User: The target is large ribosomal subunit protein uL22 from Parafrankia sp.: MADDLVDGLTRAGLPGAKATARYVHTSPTKARRVVDLVRGRSASEALDILRFAPQAASTDVYKVVASAVANAENNHNLDPATLWIGAAYVDEGPTLKRIRPRAQGRAYRIRKRTSHITVVVESREPVSTGAGARTTRRAR

The starting binder is a nanobody, numbered sequentially along its chain: DVQLQASGGGSVQAGGSLRLSCVASQNISDMLFVGWYRQVPGSQRERVALIFVEYIIYAGSVEGRFTISRDNAKNSIYLQMNNLKPEDSAVYYCRAHRGDDYWGQGTQVTVSS

Computed backbone of the complex, before any changes:
């Protein structure tokens, strides 16, 4: 897929991390509806939305968001308080076909769609008094 | 708005144990994360342990020796520190976060060899 992180930076040039859940047993359409609820939100707000969302797929998306935040904290020491969902998307996984026997000798097929859910988080520094003094130059 | 009071620090010999407590002035059950940080003079504050949603994350240097927990009924966050080493000597700060960021005043832990 597209490169979401290069040298630890997101496409916005911010420090970040990602998580992907592959072969999730939910249709891409259902998963995308849930992902749309949280794209562009802070990680804090996203997890609150997903914790109380009624859709079944919200549990799967919640785990992916939480995993992305944990990756950022554990692997890159990024403060969870600064994290935002910079990208979130669903790829279609394989459609699984199953044959289920019937009592009268007929078989029928069951289609089960799968999804790959990706969440990219990025650190957005809060506005800080004094932090802007790192580089001093004259205003133009 | 939310005030955090850390306690339970003190002096202990290497191999000993301490239990830190952090009591909040208000209900903290809705905090997105709570945690313990430590700072040695001249260094940046470092994360020791964090409860983030359902994840518990430890610094590698304390994993297996320290246990973070919370008791929402008592508005409290705990850090059980076992098998303490001189390297664990620091001021320990508790933290709670939900949109706003709250820090305790710190409690000194001193581990002597």
């Amino acid at each position: 897929m597209a490169d979401d992180l290069v040298d630890g930076l997101t496409r916005a040039g911010l420090p970040g991390a990602k998580a992907t859940a592959r072969y999730v047993h939910t249709s891409p359409t259902k998963a995308r509806r849930v992902v749309d609820l949280v794209r562009g939100r802070s990680a804090s707000e996203a997890l609150d939305i997903l914790r109380f969302a009624p859709q079944a797929a919200s549990t799967d998306v919640y785990k992916v968001v939480a995993s992305a935040v944990a990756n950022a904290e554990n692997n890159h020491n990024l403060d969870p308080a600064t994290l935002w969902i910079g990208a979130a998307y669903v790829d279609e996984g394989p459609t699984l076909k199953r044959i289920r026997p019937r009592a009268q000798g007929r078989a029928y097929r069951i289609r089960k769609r799968t999804s790959h859910i990706t969440v990219v988080v990025e650190s957005r520094e809060p506005v800080s008094t004094g932090a802007g003094a790192r580089t001093t130059r004259r205003a133009r | 708005d939310v005030q955090l009071q850390a306690s339970g620090g003190g002096s202990v010999q290497a191999g000993g144990s301490l239990r830190l407590s952090c009591v909040a002035s208000q209900n903290i059950s809705d905090m997105l994360f709570v945690g313990w940080y430590r700072q040695v003079p001249g260094s940046q504050r470092e994360r020791v342990a964090l409860i983030f949603v359902e994840y518990i994350i430890y610094a590698g240097s304390v994993e297996g020796r320290f246990t973070i927990s919370r008791d929402n009924a008592k508005n409290s966050i705990y850090l059980q520190m076992n098998n303490l080493k001189p390297e664990d000597s620091a001021v320990y700060y508790c933290r709670a976060h939900r949109g706003d960021d709250y820090w305790g005043q710190g409690t000194q832990v001193t581990v002597s060899s």

Where does it sit?

Model: Against the target's helical stretches around S44 to R51 and Y62 to N74, and the nearby D79, P80 and A81. All three CDR loops take part, along with the binder's framework R47. Every structure and binding outcome here is predicted, not measured. Each mutant is made from, and compared with, the best design so far, called the reference.

User: Is predicted binding up, down or flat after F33->I, L50->I and F52->L?

Model: Far down, by prediction, with no reliable pose. In the reference, F33 of CDR1 covers target P80 and A81. In CDR2, L50 meets target E73 and P80, and F52 meets target L47, A66 and V69. The smaller replacements for phenylalanine may fit poorly, but no substitution is isolated.

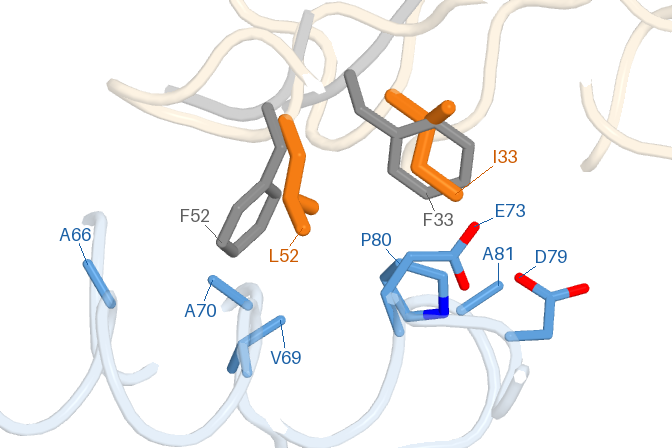
F52->L and F33->I overlaid on the reference pose near target V69 and P80, with old side chains gray, new ones orange and target residues blue. Only one of the repeated predictions is pictured each time, with dashes for its possible hydrogen bonds; a bond that most other predictions lack is treated as absent in the text.

User: Is weaker binding predicted with L32->E, R95->S and R98->N?

Model: Yes, much weaker binding is predicted, and the pose is uncertain. The CDR3 arginines R95 and R98 form salt bridges with target D79 and D48, which neutral replacements cannot keep. L32 touches target S44 and L47, where glutamate could be repelled by the target's nearby acids.

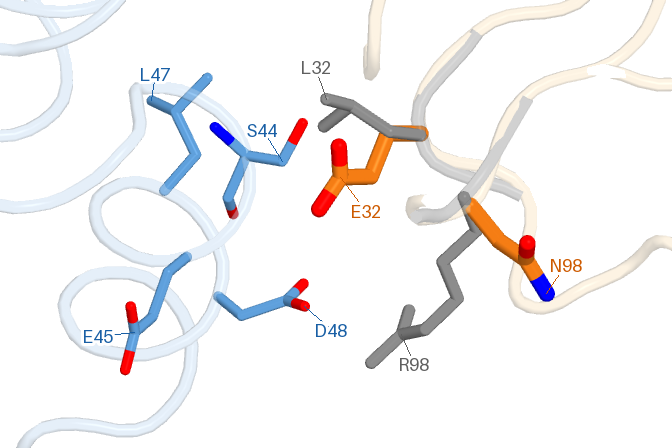
L32->E and R98->N overlaid on the reference pose near target S44, L47 and D48.

User: Better or worse after F33->L and V53->I?

Model: Far worse, the prediction says, with no dependable placement. Leucine lacks the flat ring that lies over target P80 and A81, while isoleucine enlarges the CDR2 side chain beside target Y62. Either could be responsible.

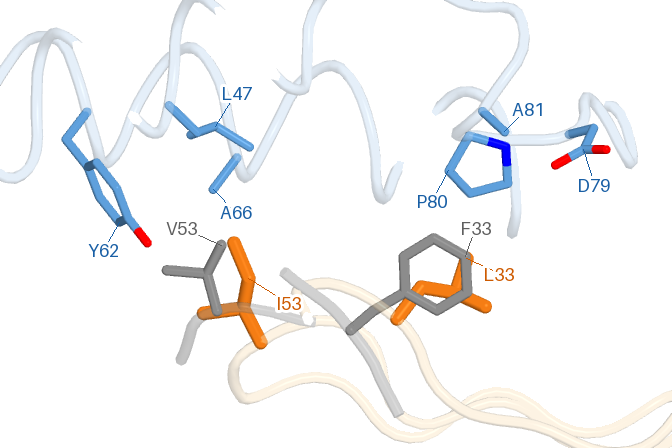
F33->L and V53->I near target Y62, P80 and A81.

User: Tag F33->M with H97->Y as better, worse or tie.

Model: A predicted tie, so the reference stays. M33 keeps target P80 but loses A81. In CDR3, Y97 touches target A81 as histidine does, and adds a hydrogen bond to target S44. The binder's R98 also nears the like-charged target R51. Gains and losses may cancel.

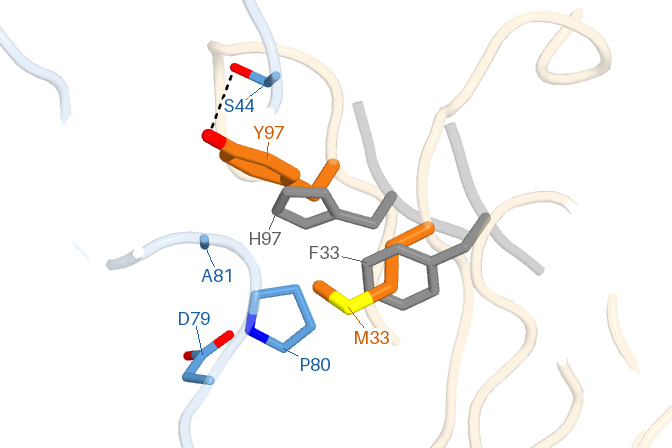
F33->M and H97->Y near target S44, P80 and A81.

User: Is the mutant with V53->I and E54->D predicted to bind more tightly or more loosely?

Model: Neither; it is expected to bind about as well and is not kept. I53 reaches target L47 as well as Y62, and neither acid at 54 has a stable contact. Isoleucine seems tolerable, which casts suspicion on F33->L in the earlier pair.

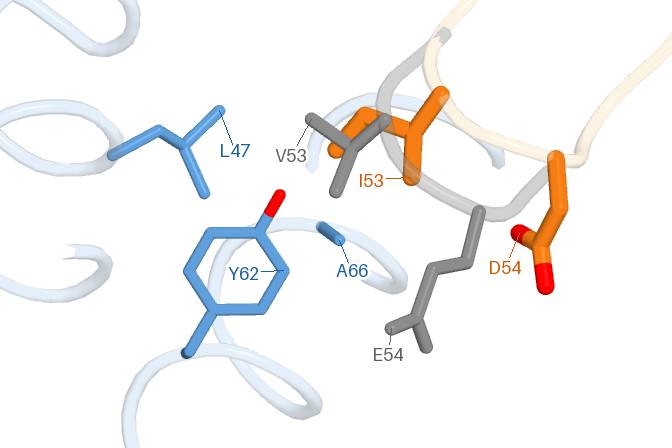
V53->I and E54->D near target L47, Y62 and A66.

User: In short, what is the expected effect of Y55->K?

Model: It is expected to diminish binding, and no clear pose emerges. Y55 in CDR2 rests on target A66 and A70. Such small nonpolar residues probably suit a broad ring better than a flexible, charged chain.

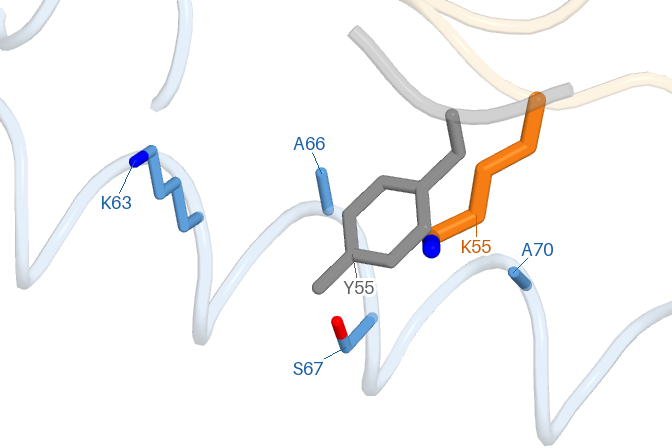
Y55->K near target A66, S67 and A70.

User: Up, down or flat after L32->A and F52->Y?

Model: Sharply down in the prediction, without a trustworthy pose. Alanine shortens the side chain facing target S44 and L47, and tyrosine brings a hydroxyl toward the nonpolar patch of target L47, A66 and V69. Either might spoil the fit.

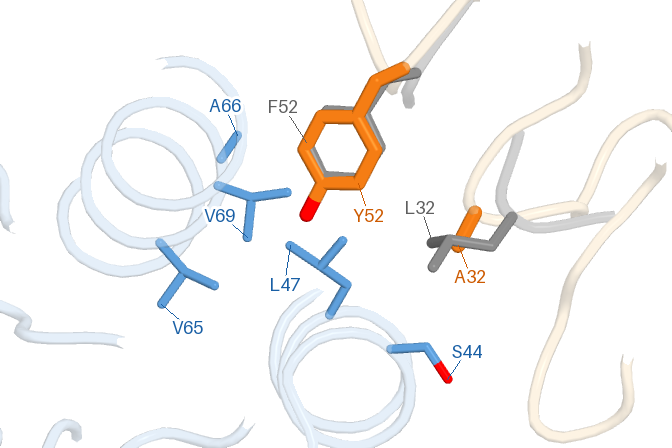
F52->Y and L32->A near target S44, L47, A66 and V69.

User: Is weaker binding expected from Y55->N, H97->W and R98->Y?

Model: Yes, far weaker binding is expected, with the placement unresolved. The mutant gives up the ring over target A66 and A70 and the charge paired with target D48, while adding bulk beside target A81. These effects cannot be separated.

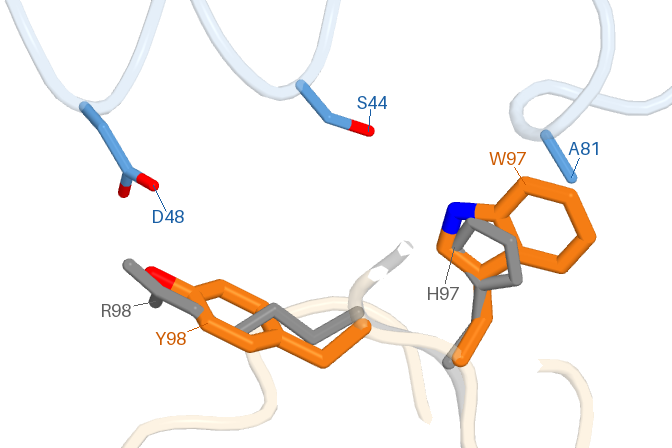
H97->W and R98->Y overlaid on the reference pose near target S44, D48 and A81.

User: Better or worse after H97->F alone?

Model: Much better, as modelled, and this becomes the reference. Phenylalanine touches target A81 just as histidine does, but the binder settles differently, with its R98 near target R51. A nonpolar ring plausibly suits alanine's methyl group better, though the contacts alone do not explain so large a gain.

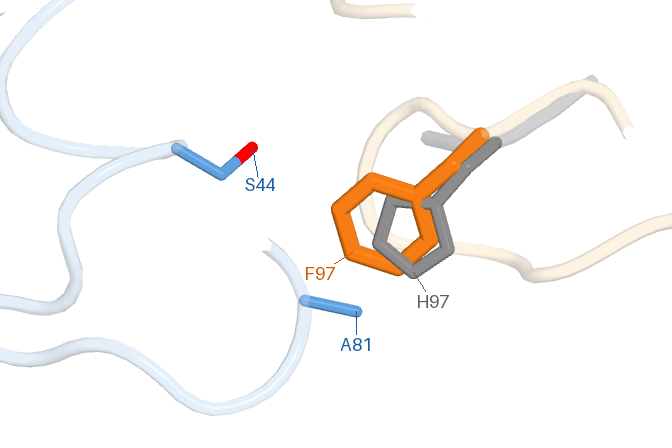
H97->F near target S44 and A81.

User: Tag L50->T, V53->I and R95->K: better, worse or tie?

Model: Worse by a wide predicted margin, with no credible pose. Threonine offers less surface to target E73, and lysine keeps the charge facing target D79 but lacks arginine's reach and forked tip. These look likelier causes than isoleucine beside target Y62, which seemed tolerable earlier.

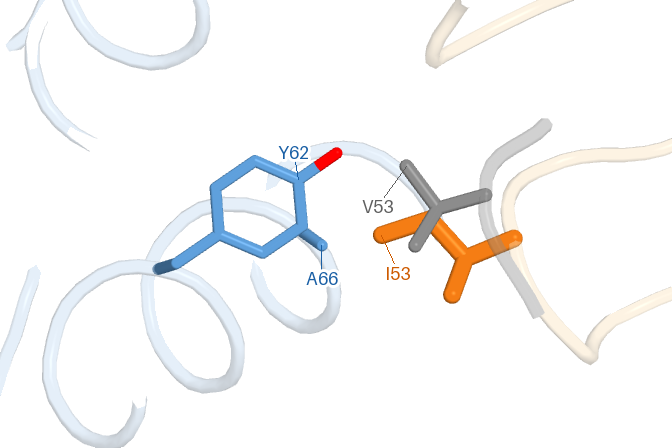
V53->I near target Y62 and A66.

User: Is the prediction tighter or looser with F52->L, F97->M and R98->K?

Model: Far looser, according to the prediction. In a shifted pose, L52 trades target L47 for P80, M97 still meets target A81, and K98 only grazes target S44, losing the salt bridge to target D48. New contacts, from the binder's D30 backbone to target R51 and from V53 to target A66, apparently do not compensate.

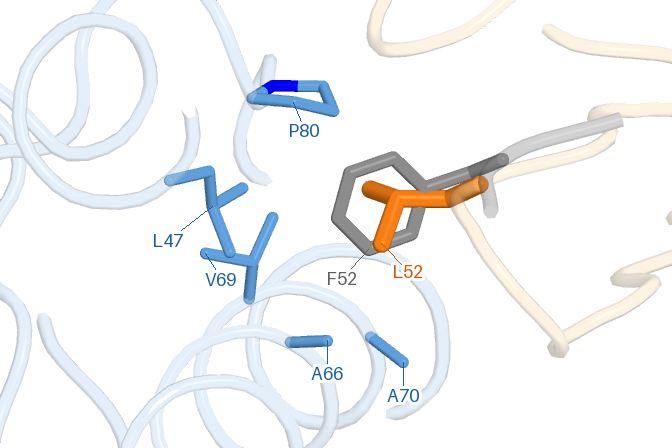
F52->L near target L47, A66, V69 and P80.

User: What is the expected effect of L32->V, F52->I and G99->F?

Model: They are expected to enhance binding, and all carry into the new reference. V32 keeps target S44 and L47, while I52 leaves target L47 and A66 to lie against V69, A70 and E73. In CDR3, where glycine only brushes target S44, F99 spreads over target S44, E45 and D48.

As the pose moves, V53 gains target A66 and the R98 backbone hydrogen-bonds to target S44. The binder's R47 loses a hydrogen bond to target N77, and I57 leaves target E73. The added ring may drive the gain, but it is not isolated here.

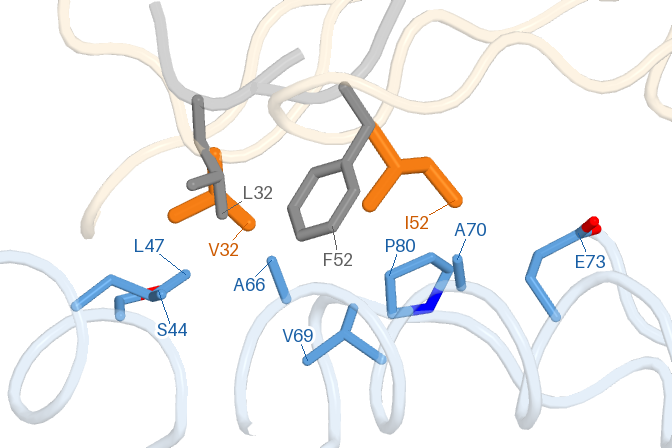
F52->I and L32->V near target S44, L47, V69, A70 and E73.

User: Up, down or flat after F99->L?

Model: Predicted down. Leucine only skims target S44 and E45 and misses D48. The binder shifts, with I57 regaining target E73 and I52 losing target A70. This single substitution suggests that the ring covers that stretch of helix better than a smaller hydrophobic group can.

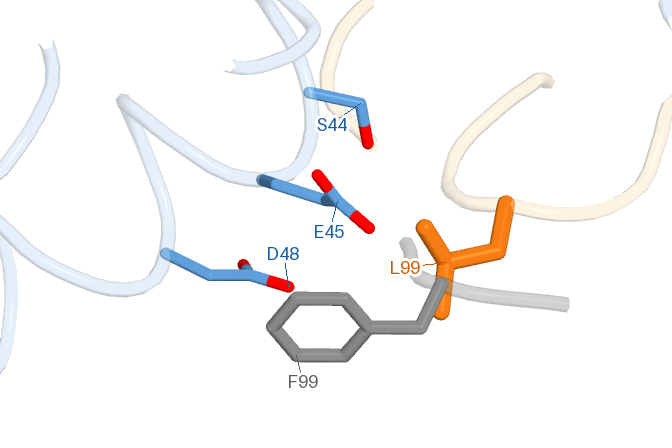
F99->L near target S44, E45 and D48.

User: Is weaker binding predicted with F33->I and A59->N?

Model: Yes, weaker binding is predicted. The pose shifts, and I33 holds target P80 but not A81. Position 59 in CDR2 has no lasting contact either way, so the lost ring is the likelier cause.

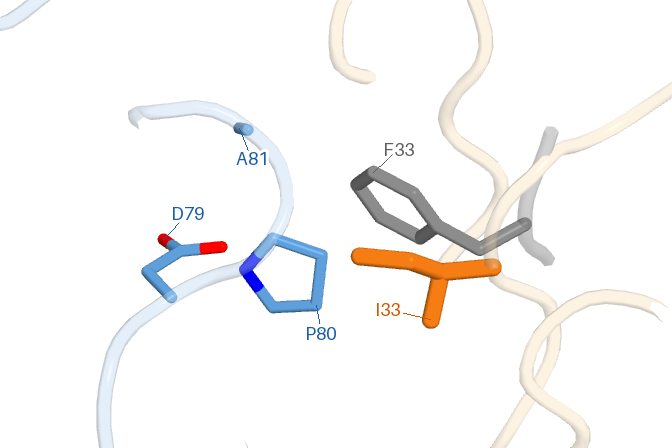
F33->I near target D79, P80 and A81.

User: Better or worse after Y55->K and F99->G?

Model: Far worse, by prediction. K55 keeps target S67 and A70 but loses A66. G99 makes a backbone hydrogen bond to target S44 but leaves E45 and D48 uncovered. In the altered pose, R98 loses its own bond to target S44, while I57 regains target E73. The result agrees with the single substitutions at both positions.

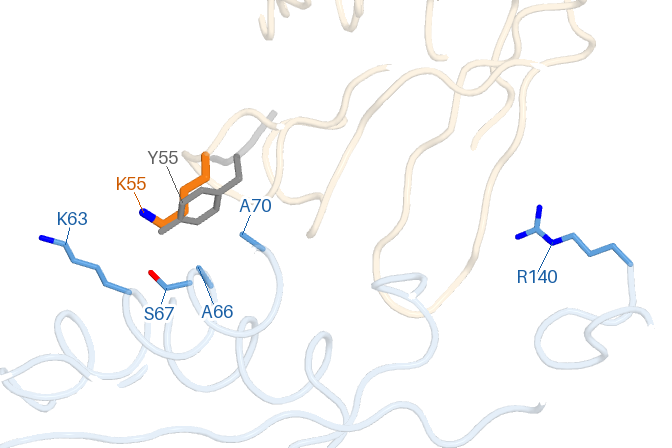
Y55->K near target A66, S67 and A70.

User: Better, worse or tie for Y55->R, I56->L and R95->W?

Model: Worse, and greatly so in the prediction, which finds no convincing pose. Arginine replaces the ring on target A66, S67 and A70, and tryptophan cannot form the salt bridge with target D79. I56 in CDR2 has no regular contact, so it probably matters least.

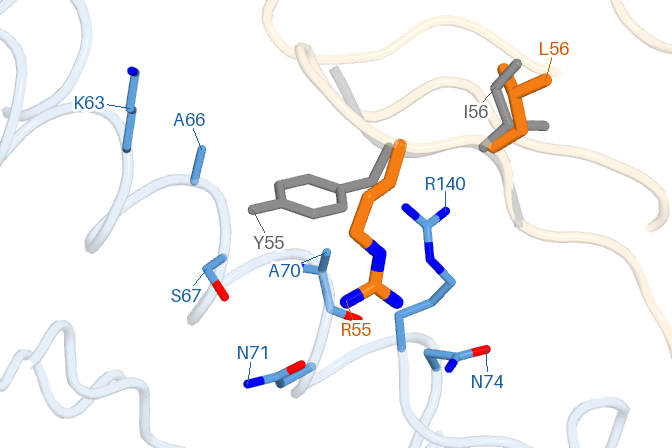
Y55->R and I56->L overlaid on the reference pose near target A66, S67 and A70.

User: Is the mutant with F33->W, I57->L and R98->N expected to bind more tightly or more loosely?

Model: Much more loosely, as computed. W33 leaves target A81 and stretches from P80 to target A43, S44, L47 and V69. L57 trades target A70 for E73, keeping N74. N98 hydrogen-bonds to target S44 but gives up the D48 salt bridge, and the pose moves so that F97 touches target S44 in place of F99. The lost charge pair or an oversized tryptophan could outweigh the wider contact.

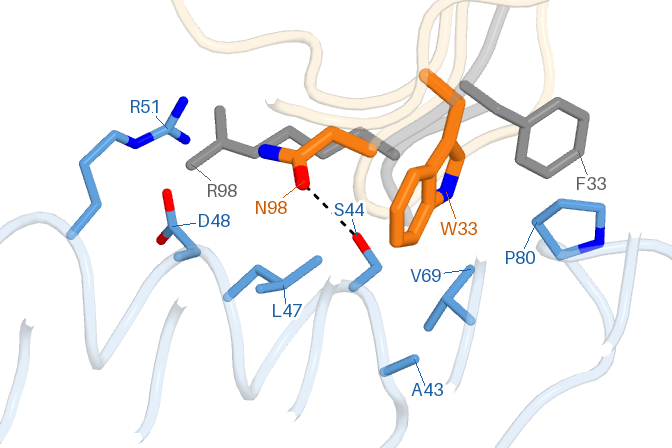
F33->W and R98->N near target S44, L47, D48 and P80.

User: What is the expected effect of E54->M and I57->T?

Model: They are expected to enhance binding, and both are kept. With a shift in pose, M54 lies along target Y62, K63 and A66, where glutamate has no steady contact. T57 gives up target A70, keeps N74 and hydrogen-bonds to target E73. Added nonpolar contact and a well-placed hydroxyl could each contribute.

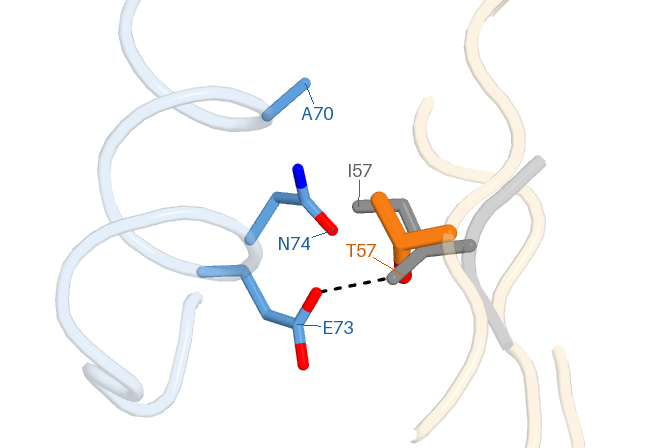
I57->T near target A70, E73 and N74.

User: Which design is best overall?

Model: That last mutant, carrying L32->V, F52->I, E54->M, I57->T, H97->F and G99->F. It has a confidently modelled interface and is predicted to bind far better than the start.

Its sequence is: DVQLQASGGGSVQAGGSLRLSCVASQNISDMVFVGWYRQVPGSQRERVALIIVMYITYAGSVEGRFTISRDNAKNSIYLQMNNLKPEDSAVYYCRAFRFDDYWGQGTQVTVSS

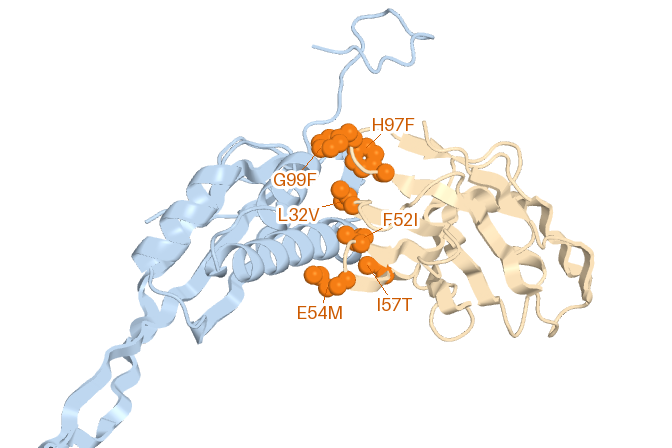
The final complex, with the target pale blue, the binder pale orange and side chains that differ from the start as orange spheres.

User: What does this target want from a binder?

Model: The predictions favor rings on its small side chains: binder F33 over target P80 and A81, F97 on target A81, Y55 across target A66, S67 and A70, and F99 over target S44 and E45. Single substitutions support the choices at 55, 97 and 99.

The favored design also sets aliphatic side chains against the helices: V32 at target L47, L50 and I52 around target V69 to E73, and V53 and M54 near target Y62 and A66. Its polar partners face the target's acids, with binder R95 at D79, R98 at D48, and R47 and T57 at E73.

The predictions argue against a positive charge at binder position 55, a smaller side chain at 99 and, less firmly, replacing F33. Every mutant that replaces R95 or R98 fares far worse, even with lysine, though always alongside other substitutions, so keeping both arginines is the favored choice.